User: The target is ribosomal-protein-alanine N-acetyltransferase from Kutzneria.

Target sequence: MTPTLRSERLLLSPYTPEDETDFVALLRDEEVCKWMGQERQPEETIRSLFGLLFTEVYPKNMFDVWAVRLDGRYIGHAELKKTGNVDGHEVICALVRDVWRMGLGTELSYRVVDYGFDELGLDAVHGCVAAENTRSLAMALKAGFEIVRDVTGEDGKVTRVVTLRAADRQLARQ

Starting minibinder: KKLTKKELDKKLEKLMEELEEFFLNPGPPGLEKNKKLFKDFEELLEEAAEKGFDDEVYKKAKAYFYLFEWKGFVVV

Computed backbone of the complex, before any changes:
């Protein structure tokens, strides 16, 4: 089951139904969607996705999904799961815009990566970063991820697929 | 070519079962298998949308597709 995780400043916990409004607002935020490389989906679709967390994902232990909080305030979303984008587990992180540029994204990403390696025993984790999201790409490279593939969408936008292997984790943080 | 609503719903339910198995398998299935599942799902959802389907099976399947497709490193 998705465990509760803690970092220096963040609490990562499974979603509860009371989180629906925050979940929908984050995943439909124009800037968040832009940097995730996702078209903004209809509200109904996002609400259906949220409902699946409780009817499918958590009960069946399909993958891990967290609400992210700073001092009790919902500020973001994290996942660690297999996806159609990579051959393996992808780290997915998003924060509300008013907490960007505070090192929280780095902190969140490290915590999810550490969980994947230490608790799930994964040999590697992956990420998908819009090429124009140079800040997140720089953070991933600094964390030891390496670019292993570029994917160009029908709209001409490039997504960089990045990979970090468990064996490389400690060296990369030096 | 001309799938009924019932036939489309059944195919969508089958794909959702395959996606569930995809998530529950412990190892990576390989990029070729991922691509096929993704493409089959996308094509069937497009057909359902073109036919104006808006029933509960279609809505659930669309949400399931995003469990599979969703991506992003948004930490700035």
């Amino acid at each position: 089951m998705t465990p509760t995780l803690r970092s220096e400043r963040l609490l990562l916990s499974p979603y509860t139904p009371e989180d629906e409004t925050d979940f929908v607002a984050l995943l439909r935020d124009e800037e968040v969607c832009k940097w995730m490389g996702q078209e903004r989906q209809p509200e109904e679709t996002i609400r259906s996705l949220f409902g699946l967390l409780f009817t499918e994902v958590y009960p069946k232990n399909m993958f891990d999904v967290w609400a992210v909080r700073l001092d009790g305030r919902y500020i973001g979303h994290a996942e660690l799961k297999k996806t159609g984008n990579v051959d393996g587990h992808e780290v997915i992180c998003a924060l509300v815009r008013d907490v960007w540029r505070m090192g929280l994204g780095t902190e969140l990403s490290y915590r999810v990566v550490d969980y994947g390696f230490d608790e799930l025993g994964l040999d590697a984790v992956h990420g998908c970063v819009a090429a124009e999201n140079t800040r997140s790409l720089a953070m991933a490279l600094k964390a030891g991820f390496e670019i292993v593939r570029d994917v160009t969408g029908e709209d001409g936008k490039v997504t960089r697929v990045v990979t970090l292997r468990a064996a490389d984790r400690q060296l990369a943080r030096q | 070519k001309k799938l009924t609503k019932k036939e489309l719903d059944k195919k969508l339910e089958k794909l959702m079962e395959e996606l569930e198995e995809f998530f529950l398998n412990p190892g990576p299935p390989g990029l070729e298998k991922n691509k096929k599942l993704f493409k089959d799902f996308e094509e069937l959802l497009e057909e359902a949308a073109e036919k104006g389907f808006d029933d509960e099976v279609y809505k659930k399947a669309k949400a399931y597709f995003y469990l599979f497709e969703w991506k992003g490193f948004v930490v700035v």

Model: All structures and binding outcomes here are computed predictions, not measurements.

User: In a binder loop, F73 packs against target V91, V129, A140 and F145, and V74 against target W35, M36 and A94. Does F73->L + V74->Y cost predicted affinity?

Model: No, it stays about level, and the starting sequence remains the working design. L73 meets target C93, G127 and V129, while Y74 keeps M36 and A94. Both remain largely hydrophobic, which may suffice here.

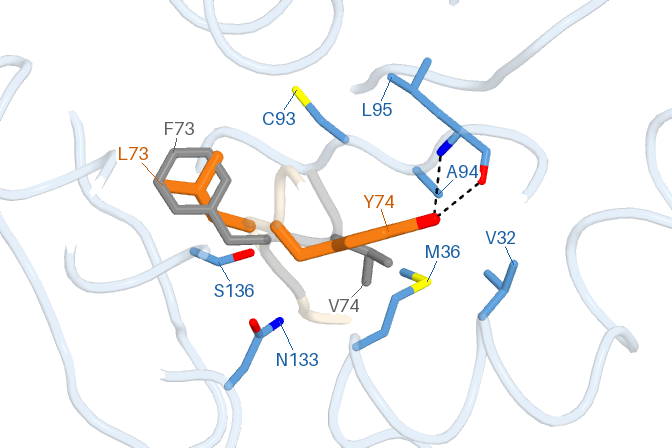
F73->L + V74->Y near target M36, C93 and A94, with old side chains gray, new ones orange and target residues blue. Only one of the repeated predictions is pictured each time, with dashes for its possible hydrogen bonds; the text goes by what most predictions agree on, which may be fewer bonds.

User: Binder L31, in helix 2, touches target V86 and D87, and loop residue W70 touches target L27, M36, Q38 and I92. True or false: L31->P + W70->I leaves predicted binding about equal?

Model: False; it is predicted to bind better and becomes the working design. P31 only grazes target D87, I70 keeps a backbone hydrogen bond to target N85, and binder K71 gains one to target G37. With packing lost, the contacts don't readily explain the gain.

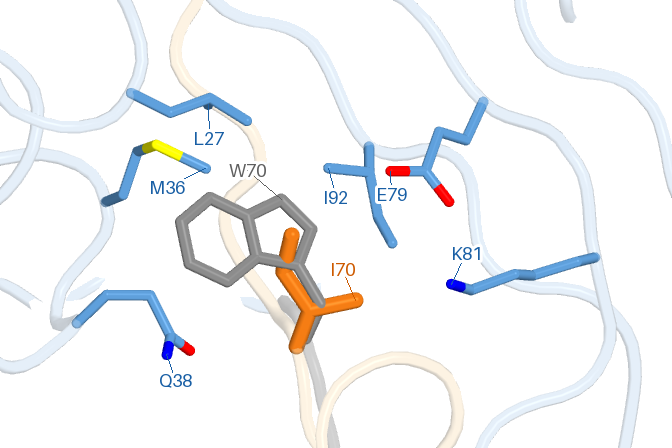
W70->I near target L27, M36, Q38 and I92.

User: The backbones of binder I70 and G72 hydrogen-bond to target N85 and C93, respectively. Would I70->A + G72->E outcompete the working design?

Model: No, it is predicted to lose badly. A70 rests against target T83 and N85, while E72 trades target C93 for bonds to M36 and T159. Glycine may let the loop fit where a larger, charged residue cannot.

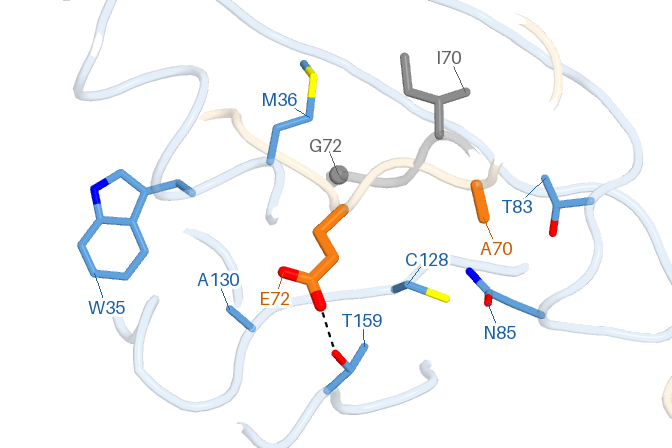
I70->A + G72->E near target M36, N85 and T159.

User: Binder K71 hydrogen-bonds to target G37 and Q38, and V74 packs against target W35 and M36. Is K71->L + V74->E a gain-of-binding variant?

Model: No, predicted binding drops sharply. L71 shifts to target L27, and E74 loses the backbone pairing with target C93. Removing lysine's hydrogen-bonding tip or placing charge on a nonpolar patch could each be responsible.

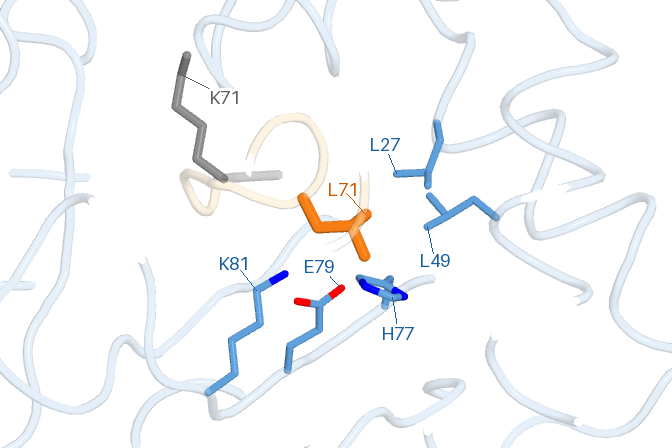
K71->L near target L27 and L49, with the old binder overlaid on the new pose.

User: In binder helix 3, Y64 contacts target L52, E56 and M62, and Y66 contacts target Q41, I46 and L49. I need to at least match the working design. Does Y64->V + Y66->W clear that bar?

Model: No, it is predicted to fall far short. W66 reaches further, to target L27 and Q38, but V64 retains only L52. Losing tyrosine's reach and its hydrogen bond to target E56 may outweigh the added packing.

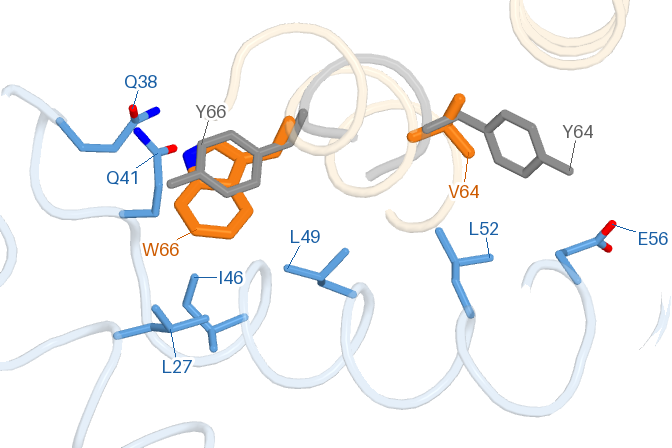
Y64->V + Y66->W near target Q41, L49, L52 and E56.

User: Binder F22, in helix 1, lies against target K82 and T83, and Y64 spans target L52, E56 and M62. Do we lose affinity with F22->D + Y64->N?

Model: Yes, predicted affinity falls steeply. D22 keeps just its backbone bond to target K82, and N64 hardly reaches target L52. Short polar side chains probably cannot replace the surface these rings cover.

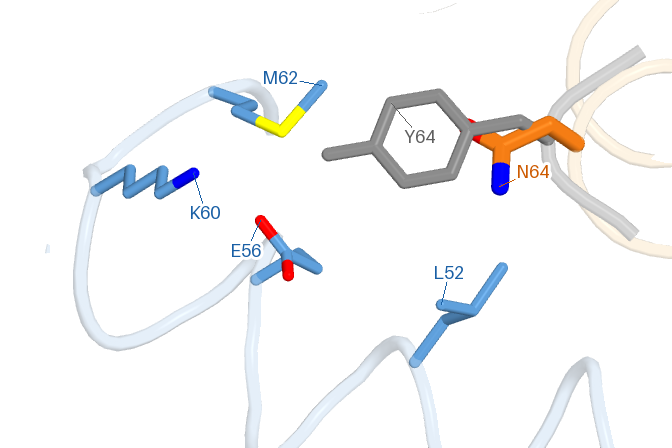
Y64->N near target L52, E56 and M62.

User: Ending binder helix 3, F68 packs against target T83 and G84, and E69's backbone bonds to target N85. True or false: F68->L + E69->N binds about as well as the working design?

Model: False; it is predicted to bind worse. L68 keeps its backbone bond to target G84 but packs only against T83, and N69 loses the N85 bond. The helix end may sit less snugly.

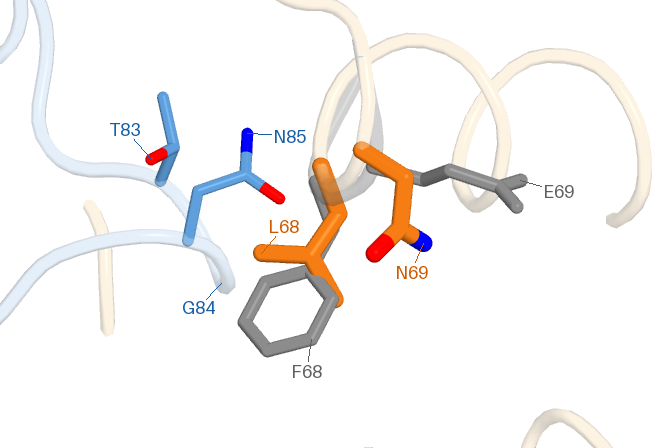
F68->L + E69->N near target T83, G84 and N85.

User: Binder F73 sits among target V91, C93, V129, A140 and F145, with V74 against target W35 and M36. Would F73->K + V74->Y win a competition with the working design?

Model: No, the prediction has it far behind. K73 makes only glancing contacts, while Y74 takes over much of the pocket and the backbone bond to target C128. The loop seems to shift to avoid burying lysine's charge.

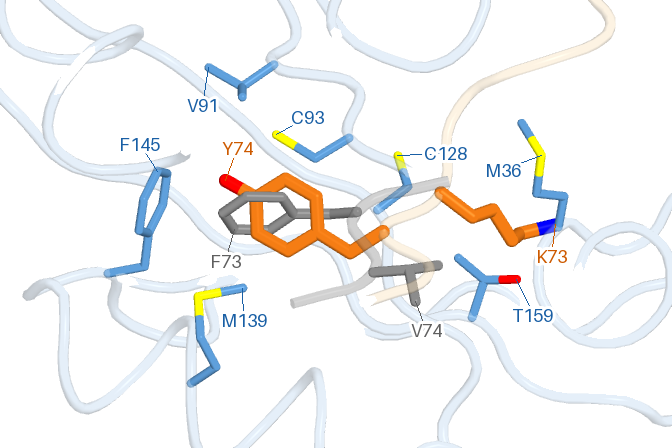
F73->K + V74->Y near target V91, C93, C128 and F145.

User: The backbone of binder loop residue N25 bonds to target K82, and F73 fills that pocket. Does N25->D + F73->K gain binding?

Model: No, a large loss is predicted. D25 keeps its bond, but K73 turns toward target M36 and T159, and binder F68 and E69 lose their bonds to target G84 and N85. Lysine again leaves the pocket, making it the likelier cause.

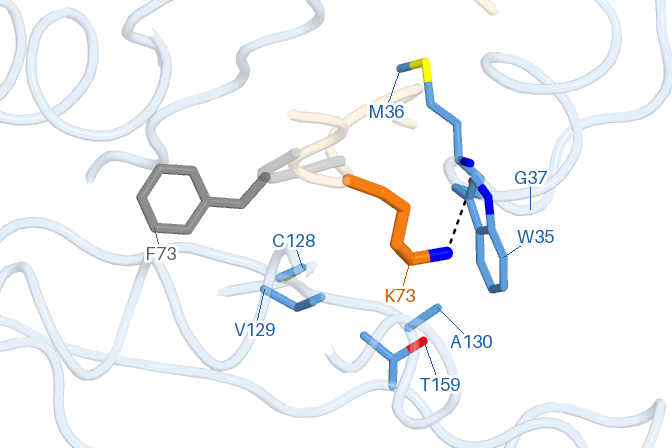
F73->K near target M36, C128 and T159.

User: Binder E20, in helix 1, forms a salt bridge with target K60 and packs against K60 and M62, while F22 covers target K82 and T83. Is E20->D + F22->D at least as good as the working design?

Model: No, its predicted binding is weaker. The salt bridge and the backbone bond to target K82 survive, but both positions lose their packing. Side-chain size therefore seems to matter alongside charge.

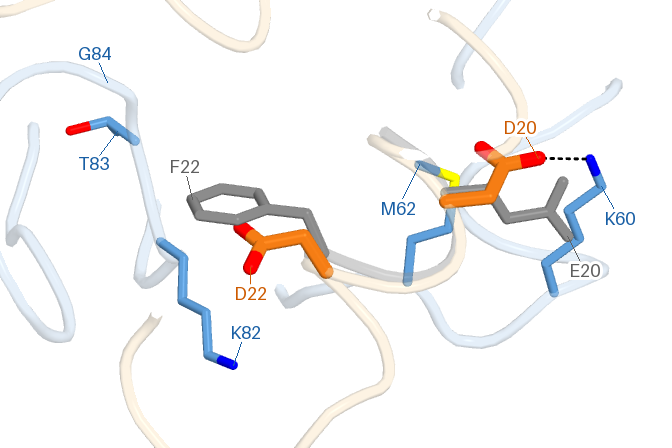
E20->D + F22->D near target K60, M62, K82 and T83.

User: Binder F22 rests on target K82 and T83, and F73 reaches into the pocket by target F145. Does F22->T + F73->T lower affinity?

Model: Yes, greatly, according to the prediction. T22 only brushes target K82. T73 hydrogen-bonds to the backbones of target V91 and C128 but packs against C93 alone. Threonine is probably too small and polar to fill the pocket.

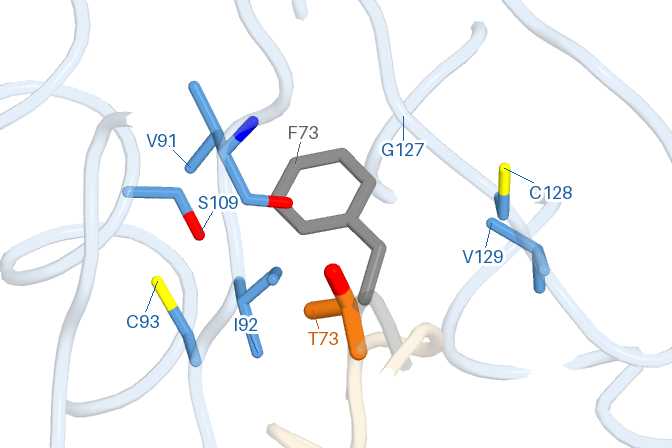
F73->T near target V91, C93 and C128.

User: In binder helix 3, K60 touches target L52 and forms a salt bridge with target E56, while Y66 touches target Q41, I46 and L49. True or false: K60->F + Y66->L leaves binding unchanged?

Model: False; predicted binding weakens. F60 keeps target L52 but cannot form the salt bridge, and the smaller L66 loses target I46. Either loss could contribute.

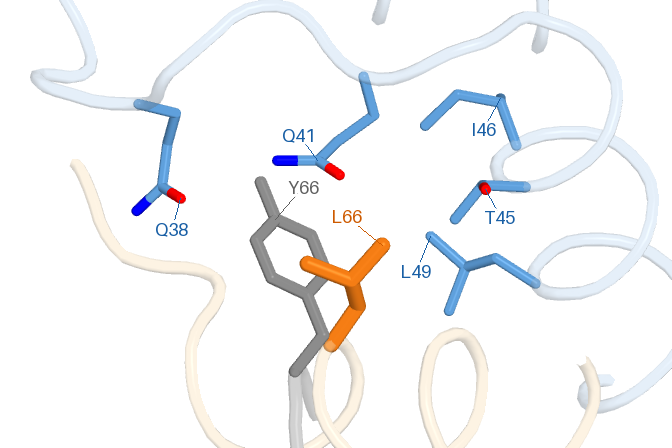
Y66->L near target Q41, I46 and L49.

User: Binder L24, in helix 1, grazes target K60, N61 and M62, and the binder's own K60 pairs with target E56. Would L24->I + K60->Q outcompete the working design?

Model: Plausibly not; the predictions look evenly matched, so the working design stands. I24 settles against target M62, while Q60 scarcely contacts target L52 and E56. The salt bridge may be dispensable, or the new packing may compensate.

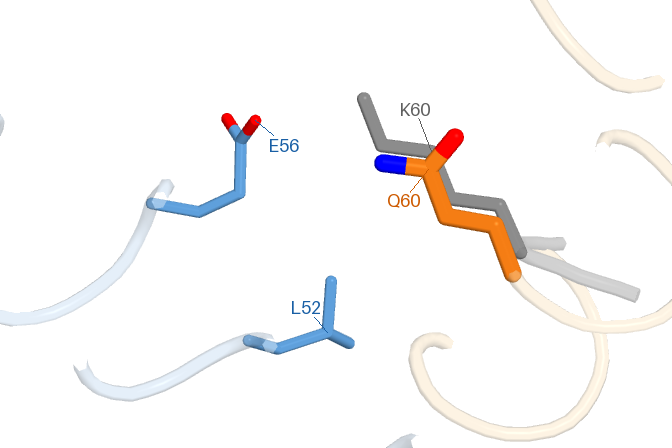
K60->Q near target L52 and E56.

User: Binder F23, in helix 1, packs against target M62, F63 and K82, and loop residue G27 bonds to K82 through its backbone. Should F23->Y + G27->Q count as a gain in binding?

Model: No, it is predicted to lose binding. Y23 keeps its partners and adds target K81, but Q27 holds no lasting contact, and binder P28 and G30 release target D87. This loop may need glycine's flexibility, though the hydroxyl could also matter.

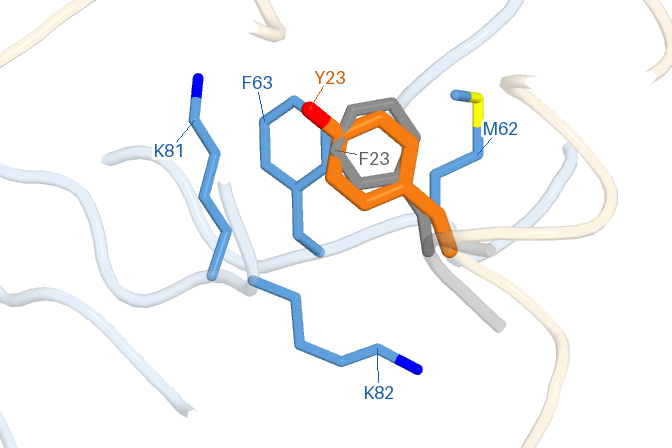
F23->Y near target M62, F63, K81 and K82.

User: Binder F65, in helix 3, has no persistent target contact, and terminal V76 touches target W100, R135 and S136. Does F65->Y + V76->N at least match the working design?

Model: Yes, it is predicted to surpass it and becomes the working design. Y65 stays off the target, while N76 forms a backbone bond with target R101 and packs against G105. The tail may seat better, but neither mutation is tested alone.

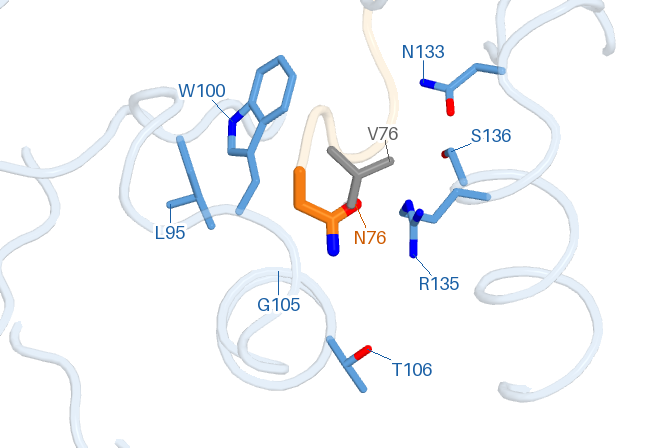
V76->N near target W100, G105, R135 and S136.

User: Which design comes out best, and what does this target want?

Model: The best carries L31->P + F65->Y + W70->I + V76->N. It is predicted to bind far better than the start, with a confidently modelled interface.

Final sequence: KKLTKKELDKKLEKLMEELEEFFLNPGPPGPEKNKKLFKDFEELLEEAAEKGFDDEVYKKAKAYYYLFEIKGFVVN

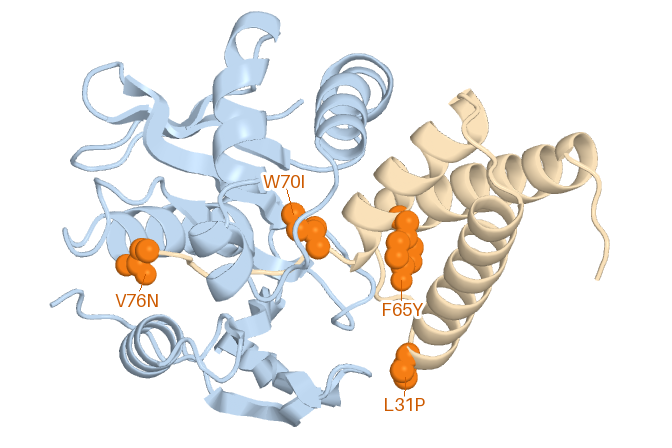
The whole final complex, with the target pale blue, the binder pale orange and mutated side chains as orange spheres.

The predictions favor a binder tail whose backbone pairs with target C93, L95 and C128. They favor G72, nonpolar V74 and V75, and a sizable hydrophobe at binder position 73, in the pocket lined by target V91, V129, A140 and F145. Binder K71 supplies hydrogen bonds to target G37 and Q38, while I70 and N76 suit their sites.

Elsewhere, they favor binder aromatics: F22 and F23 around target M62, F63 and K82, Y64 by target L52 and E56, Y66 by target I46 and L49, and F68 by target T83 and G84. Because mutations come in pairs, individual roles remain inferences, but the predictions argue against charge at binder positions 72 to 74, small side chains at 22, 64 or 73, and replacing G27.